Q: The target is a response regulator from Catellatospora: MPDRSPLRILLVEDDAGDALLVADALDTFGLAESIFHVEDGDQALTFLQDASSPRPDLVLLDLNLPRVSGHTVLSAVKNDQRLSTIPVVVFSTSSNPDDVQASYGSHANAYVVKPQDIDGYDEVIGAIYRFFDEIALRSPAPAA

The starting binder is a nanobody: EVQLVESGGGLVQAGGSLRLSCVASGISIKNHFLAWYRQPPGNERDWVATIDGGVKFYADSVKGRFTVSRDNAKNTLYLQMNSLEPEDTATYYCWDGNAKIWGQGTLVTVSS

Backbone model:
Amino acid sequence: MPDRSPLRILLVEDDAGDALLVADALDTFGLAESIFHVEDGDQALTFLQDASSPRPDLVLLDLNLPRVSGHTVLSAVKNDQRLSTIPVVVFSTSSNPDDVQASYGSHANAYVVKPQDIDGYDEVIGAIYRFFDEIALRSPAPAA
Amino acid sequence: EVQLVESGGGLVQAGGSLRLSCVASGISIKNHFLAWYRQPPGNERDWVATIDGGVKFYADSVKGRFTVSRDNAKNTLYLQMNSLEPEDTATYYCWDGNAKIWGQGTLVTVSS
């Protein structure tokens, strides 16, 4: 089979340190050139709505964003018929049940709490990538 | 020799519960990318749930009813299935994404 195109990821994250940790974790999968990073909700919506921007296969969304909240971004994506099929994984420091419930009520595909250390980032980001690369974007079952 | 062996399938009435086990031998499943799949009669094998480290994903059709878990001490992957419906009838398979192997499957039949 021909090689698949790299997974295109829109990272919505205002903290440069956290963004670097995500990018470093994904670099082990050859995705450094396929990560698109925006720093707030307005930039995220502009990117997604701009026809000249690449369409992401996945949005990693921090809830704690300046100016336009992550909840607003999630709702806007899932209420736009062109964008609603793009998977959104919330990736946030918050373990608050209200944030989790609101995110699933707004049709987030998963809610993942940011880990405390760099090894945790490798594990969690790797797990997200493997799920979308191996399962969510594949036909019915992976080969043994 | 590396293998995965599922057990716990059987006949259950709608609304009932079952817990499936997948015991690994010849490898440790700690920190492995593991999944449950199911194959309804006459249909293709469909993804059900994954566990990878502390991160879990579920198919929409089973969210809130099924729970995947792992017991590293017993080298066993579990699928707890609650509120079972006739549409859950299938052969259930475990899959290890690191070792790239499947178990043999265990049949679950949910009667109305």

How does it sit on the target?

A: The structures and binding outcomes here are all computed predictions, not measurements. Numbering runs sequentially along each chain, without an antibody scheme.

The binder's F33, W47 and T50 gather around the target's helical F131 and I135, while binder F57 lies against target A110, I128, F131 and F132. Binder D52 and K100 form salt bridges with target R130 and E134, respectively. The binder's Y37, R45, W95 and W102 hold the target's tail, between A141 and A144. This design is the initial reference.

Q: Would a design with A35Y and W95R bind less well than the reference?

A: Yes, it is predicted to bind far less well. In the reference, A35 in CDR1 just grazes target I135, and W95 in CDR3 rests on target P142. The variant has no reliable pose, so crowding by tyrosine and loss of the tryptophan's packing are only possible explanations.

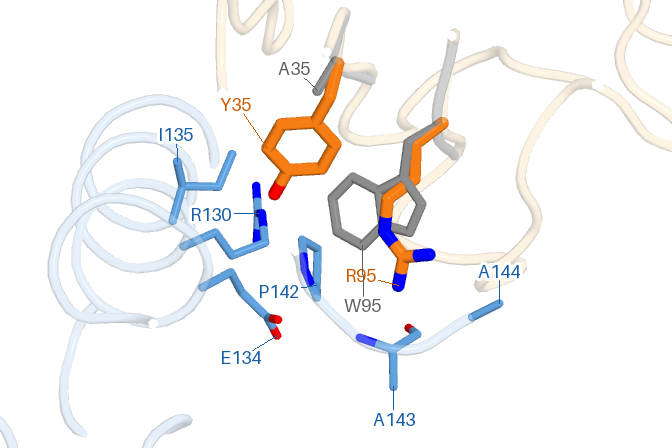
A35Y and W95R are laid onto the reference pose near target E134, I135 and P142, with old side chains gray, new ones orange and target residues blue. Each close-up shows one of several predicted models, with close polar atoms joined by dashes; some don't hold up in repeat predictions, and the text doesn't count them.

Q: After T50V and D52S in CDR2, how well does the binder bind?

A: Probably better, and this becomes the reference. Valine keeps threonine's contacts with target F131 and I135 and may suit their nonpolar surface better. Serine still touches target A127 but gives up the salt bridge to target R130, which now hydrogen-bonds to binder N98 and the G97 backbone. Binder K100 also loses its salt bridge. Neither mutation can take the credit alone here.

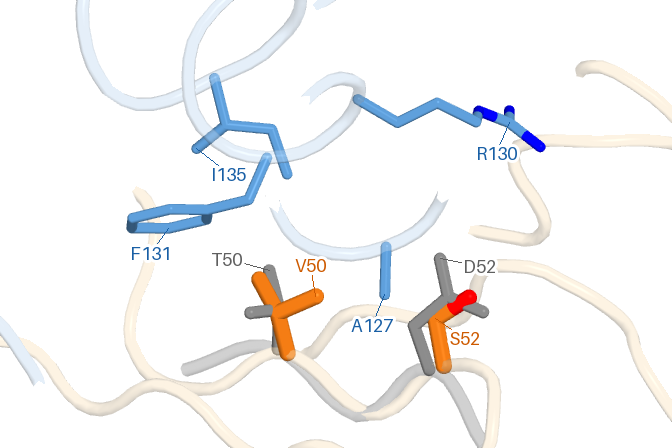
T50V and D52S are shown with target A127, R130, F131 and I135.

Q: Suppose F33D were present in CDR1. Would this be a poorer binder?

A: Yes, a far poorer one in the prediction. The phenylalanine lies against target R130, F131 and I135, and with aspartate no dependable pose emerges. A short, charged side chain probably fits badly on this largely nonpolar patch.

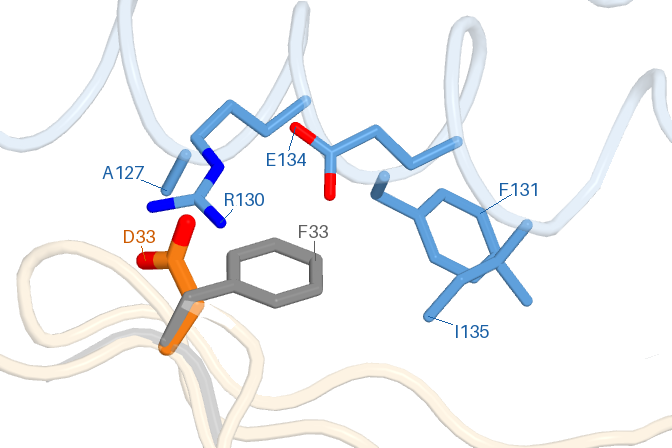
F33D is laid onto the reference pose beside target R130, F131 and I135.

Q: Would G54P with N98D weaken binding?

A: No, predicted binding improves, and both join the reference. In CDR2, glycine had no consistent contact, whereas proline meets target E123 and V124. In CDR3, aspartate turns the hydrogen bond with target R130 into a salt bridge. Binder V55 also gains contact with target V112. Added packing, a stiffer loop and charge pairing could each contribute.

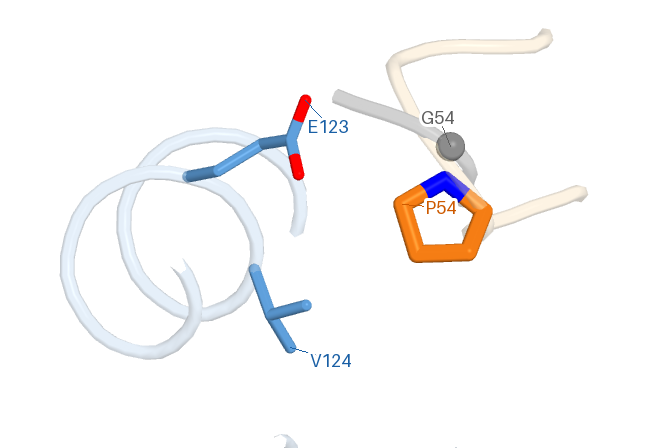
G54P is shown with target E123 and V124.

Q: How well does it bind after S52Y and W95F?

A: Probably far less well. Tyrosine keeps serine's contact with target A127 and reaches target R130, but phenylalanine loses the tryptophan's hold on target P142. Binder Y37 and W102 lose tail contacts too, suggesting that a loosened tail is part of the cost.

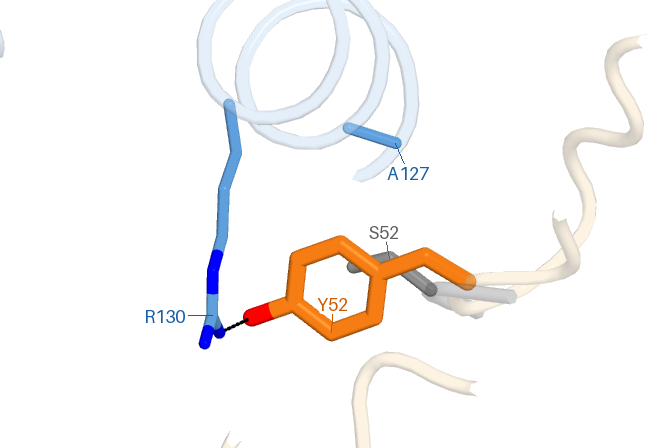
S52Y is shown with target A127 and R130.

Q: Suppose F33L and F57L were present. Would binding suffer?

A: Yes, a large loss is predicted. The reference's two rings flank target F131, and the smaller leucines may not cover that surface. Without a trustworthy pose, their contacts are unknown, and either mutation could be responsible.

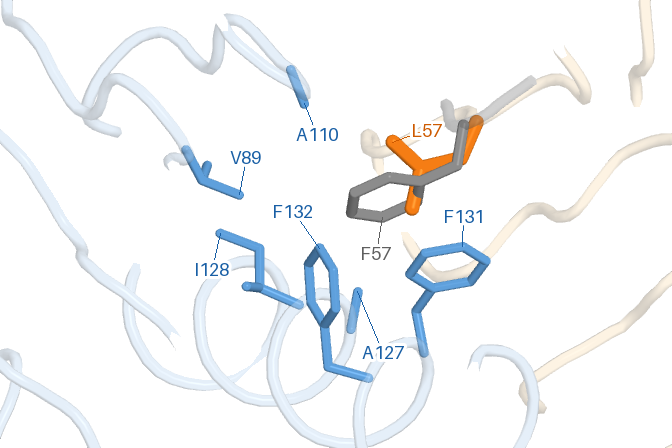
F57L is shown with target A110, I128, F131 and F132.

Q: Would the F33Q design bind less well than the reference?

A: Yes, it is expected to bind far less well. It cannot be placed reliably on the target. Glutamine is uncharged and longer than aspartate, so polarity itself may be the trouble where phenylalanine met target F131 and I135.

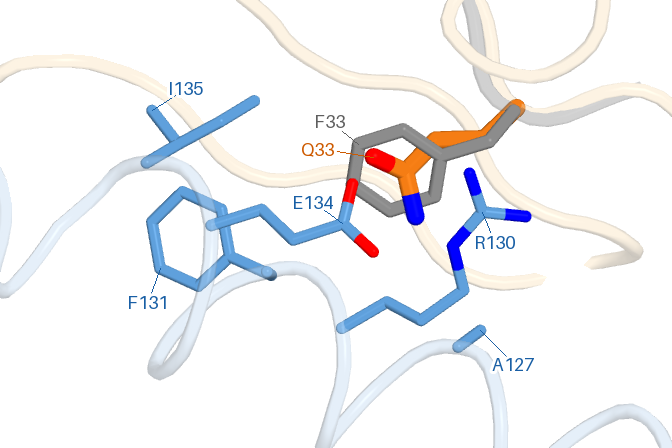
F33Q is laid onto the reference pose near target R130, F131 and I135.

Q: After F33Y, how well does it bind?

A: Probably less well than before. Tyrosine retains the contacts with target R130, F131 and I135, adds target A127, and hydrogen-bonds to the target's F131 backbone. These contacts don't explain the decline, though burying a hydroxyl may cost more than the bond repays.

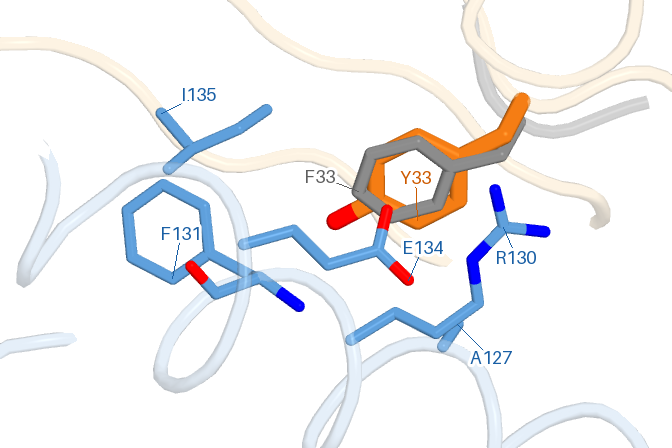
F33Y is shown with target A127, R130, F131 and I135.

Q: With N31L in CDR1, would it become a poorer binder?

A: No, it is predicted to be about as good. Asparagine and leucine both only brush target E123, so this position seems peripheral. The reference keeps N31.

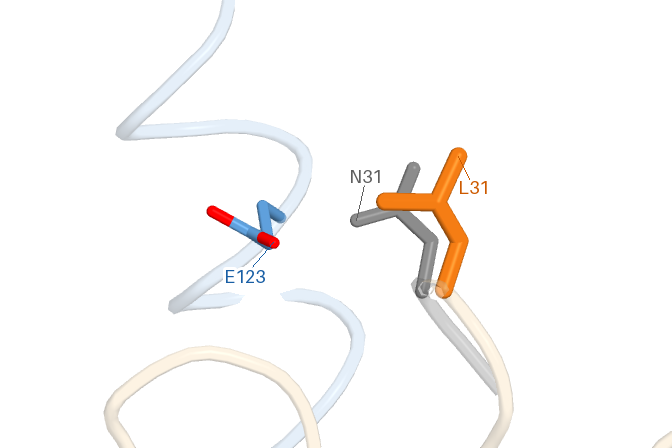
N31L is shown with target E123.

Q: Would a design with F33M and A35F bind less well?

A: Yes, far less well, as modelled. Methionine touches target R130 and F131 but loses I135, while the new ring at binder position 35 presses on target E134 and I135. The pose shifts, and binder Y37 and W95 release the tail. Bulk in place of alanine may displace the binder, though this pair alone cannot establish that.

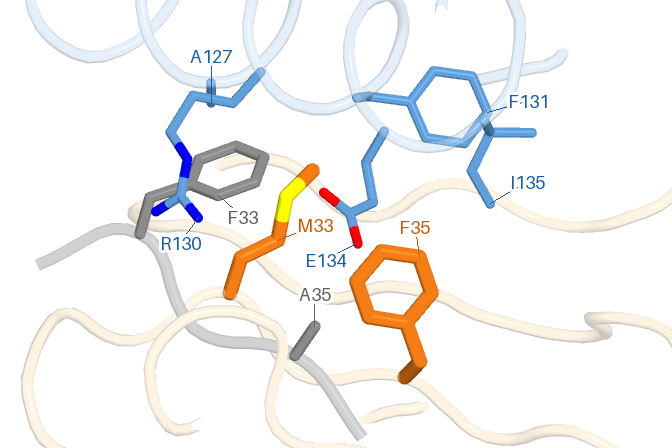
F33M and A35F are shown with target R130, F131, E134 and I135.

Q: How does binding fare after P54D and F57L?

A: It is probably far weaker. Aspartate replaces proline's packing with a negative charge near target E123, where repulsion is likely. Of the phenylalanine's partners, leucine keeps only target F131. The binder also shifts, and its Y37 leaves the tail.

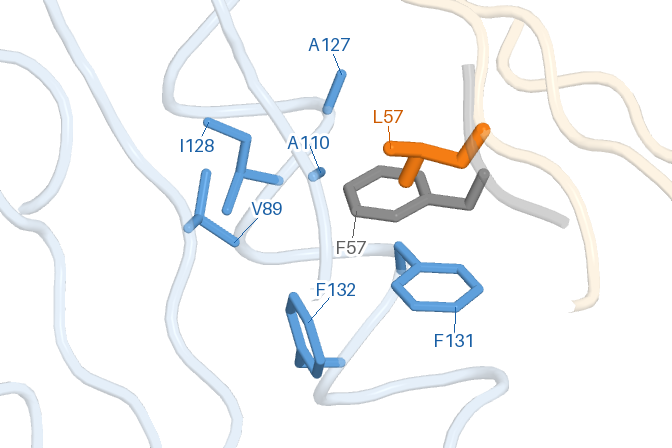
F57L is shown beside target A110, I128, F131 and F132.

Q: Suppose F33L came with G97K. Would that make a poorer binder?

A: Yes, a much poorer one by prediction. Leucine loses target F131, and lysine trades glycine's backbone hydrogen bond to target R130 for a salt bridge with target E134. The binder moves, gaining hydrogen bonds to target N109 but losing tail contacts. The new polar contacts apparently do not compensate.

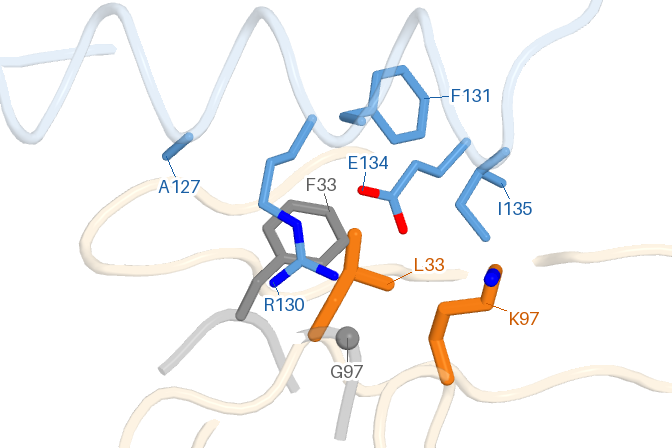
F33L and G97K are shown with target R130, F131, E134 and I135.

Q: Would V50T with A99E bind less well than the reference?

A: Yes, weaker binding is predicted. Threonine keeps target F131 but loses valine's contact with target I135. Position 99 in CDR3 makes no lasting contact either way. That suggests a preference for valine at 50, although the added charge could also matter.

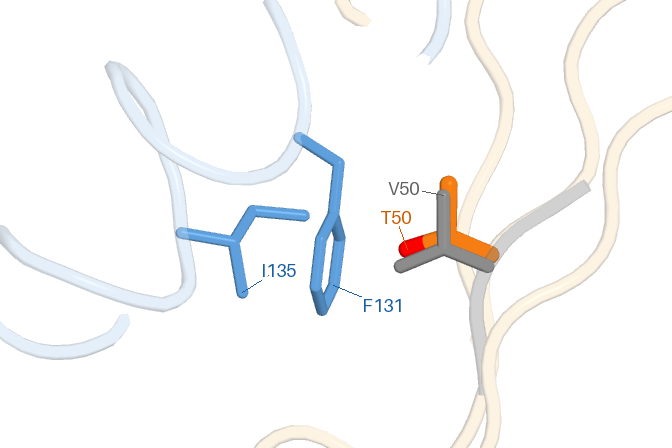
V50T is shown with target F131 and I135.

Q: After F57M, how well does it bind?

A: Probably less well. Methionine at this CDR2 position still reaches target A110 and F131, but not I128 or F132. The broad, flat ring seems to fill this hydrophobic site better than a flexible chain.

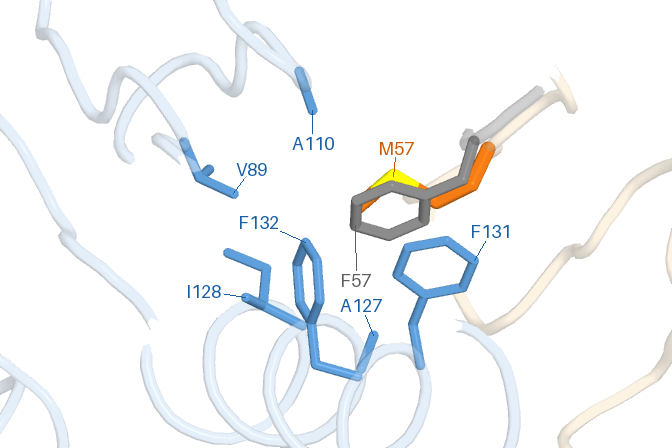
F57M is shown with target A110, I128, F131 and F132.

Q: Suppose S52Y were present alone. Would binding be poorer?

A: Yes, it is predicted to be poorer. Tyrosine again adds target R130 to serine's contact with A127, so lost packing is no explanation; the spot may simply favor a small residue. The drop was larger alongside W95F, which implies that binder W95 matters.

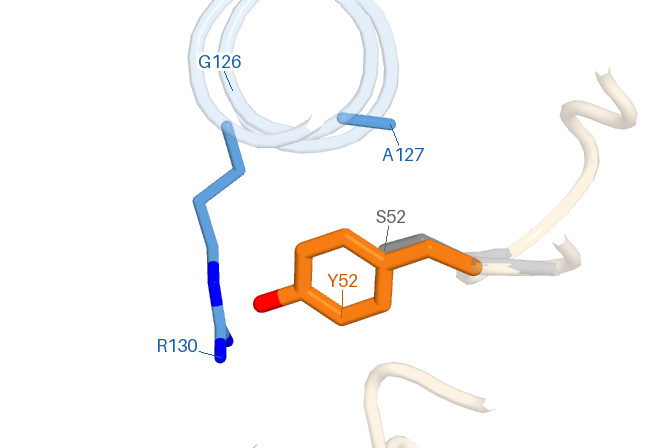
S52Y is shown with target G126, A127 and R130.

Q: Would F33M alone bind less well than the reference?

A: No, it is predicted to bind better, and it becomes the reference. Methionine keeps target R130 and I135 and exchanges F131 for E134. Binder K100 regains its salt bridge with target E134, while binder F57 loses target F132. A flexible, nonpolar chain may make room for that charge pair. This also points to A35F as the liability in the earlier pairing.

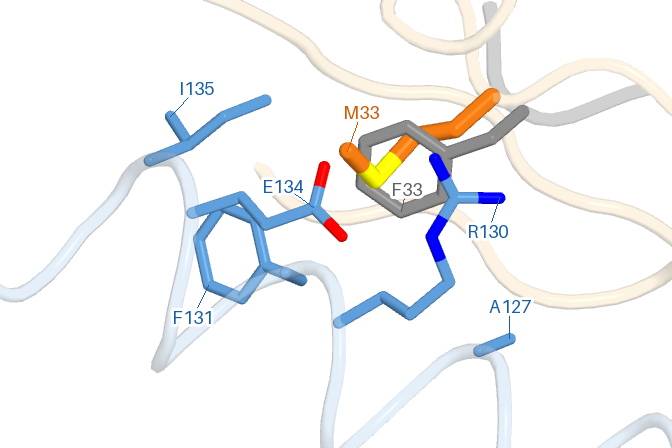
F33M is shown with target R130, F131, E134 and I135.

Q: Which design comes out best overall?

A: The one carrying F33M, T50V, D52S, G54P and N98D, which has a confidently modelled interface and is predicted to bind far better than the start: EVQLVESGGGLVQAGGSLRLSCVASGISIKNHMLAWYRQPPGNERDWVAVISGPVKFYADSVKGRFTVSRDNAKNTLYLQMNSLEPEDTATYYCWDGDAKIWGQGTLVTVSS

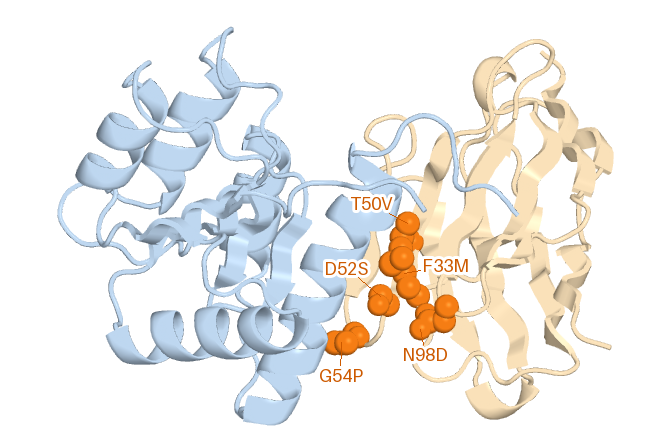
The whole final complex shows the target in pale blue and the binder in pale orange, with side chains that differ from the start as orange spheres.

Q: What does this target want from a binder?

A: The predictions favor nonpolar cover around target I128, F131 and I135, supplied by binder M33, W47, V50 and an aromatic F57. Nearby, they favor a small binder S52 against target A127, with binder P54 and V55 around target V124. Charges pair at the edge, binder D98 with target R130 and binder K100 with target E134, while the binder's G97 backbone also engages that arginine. The binder's aromatic Y37, W95 and W102 hold the tail around target P142.

They disfavor polar side chains at binder position 33, including tyrosine, as well as bulk at 35 or 52 and smaller replacements for F57 or W95. A negative charge beside target E123 also looks unfavorable, though it appears only in a pair. Extra contacts alone are a poor guide, especially when they come with a shifted pose or a released tail.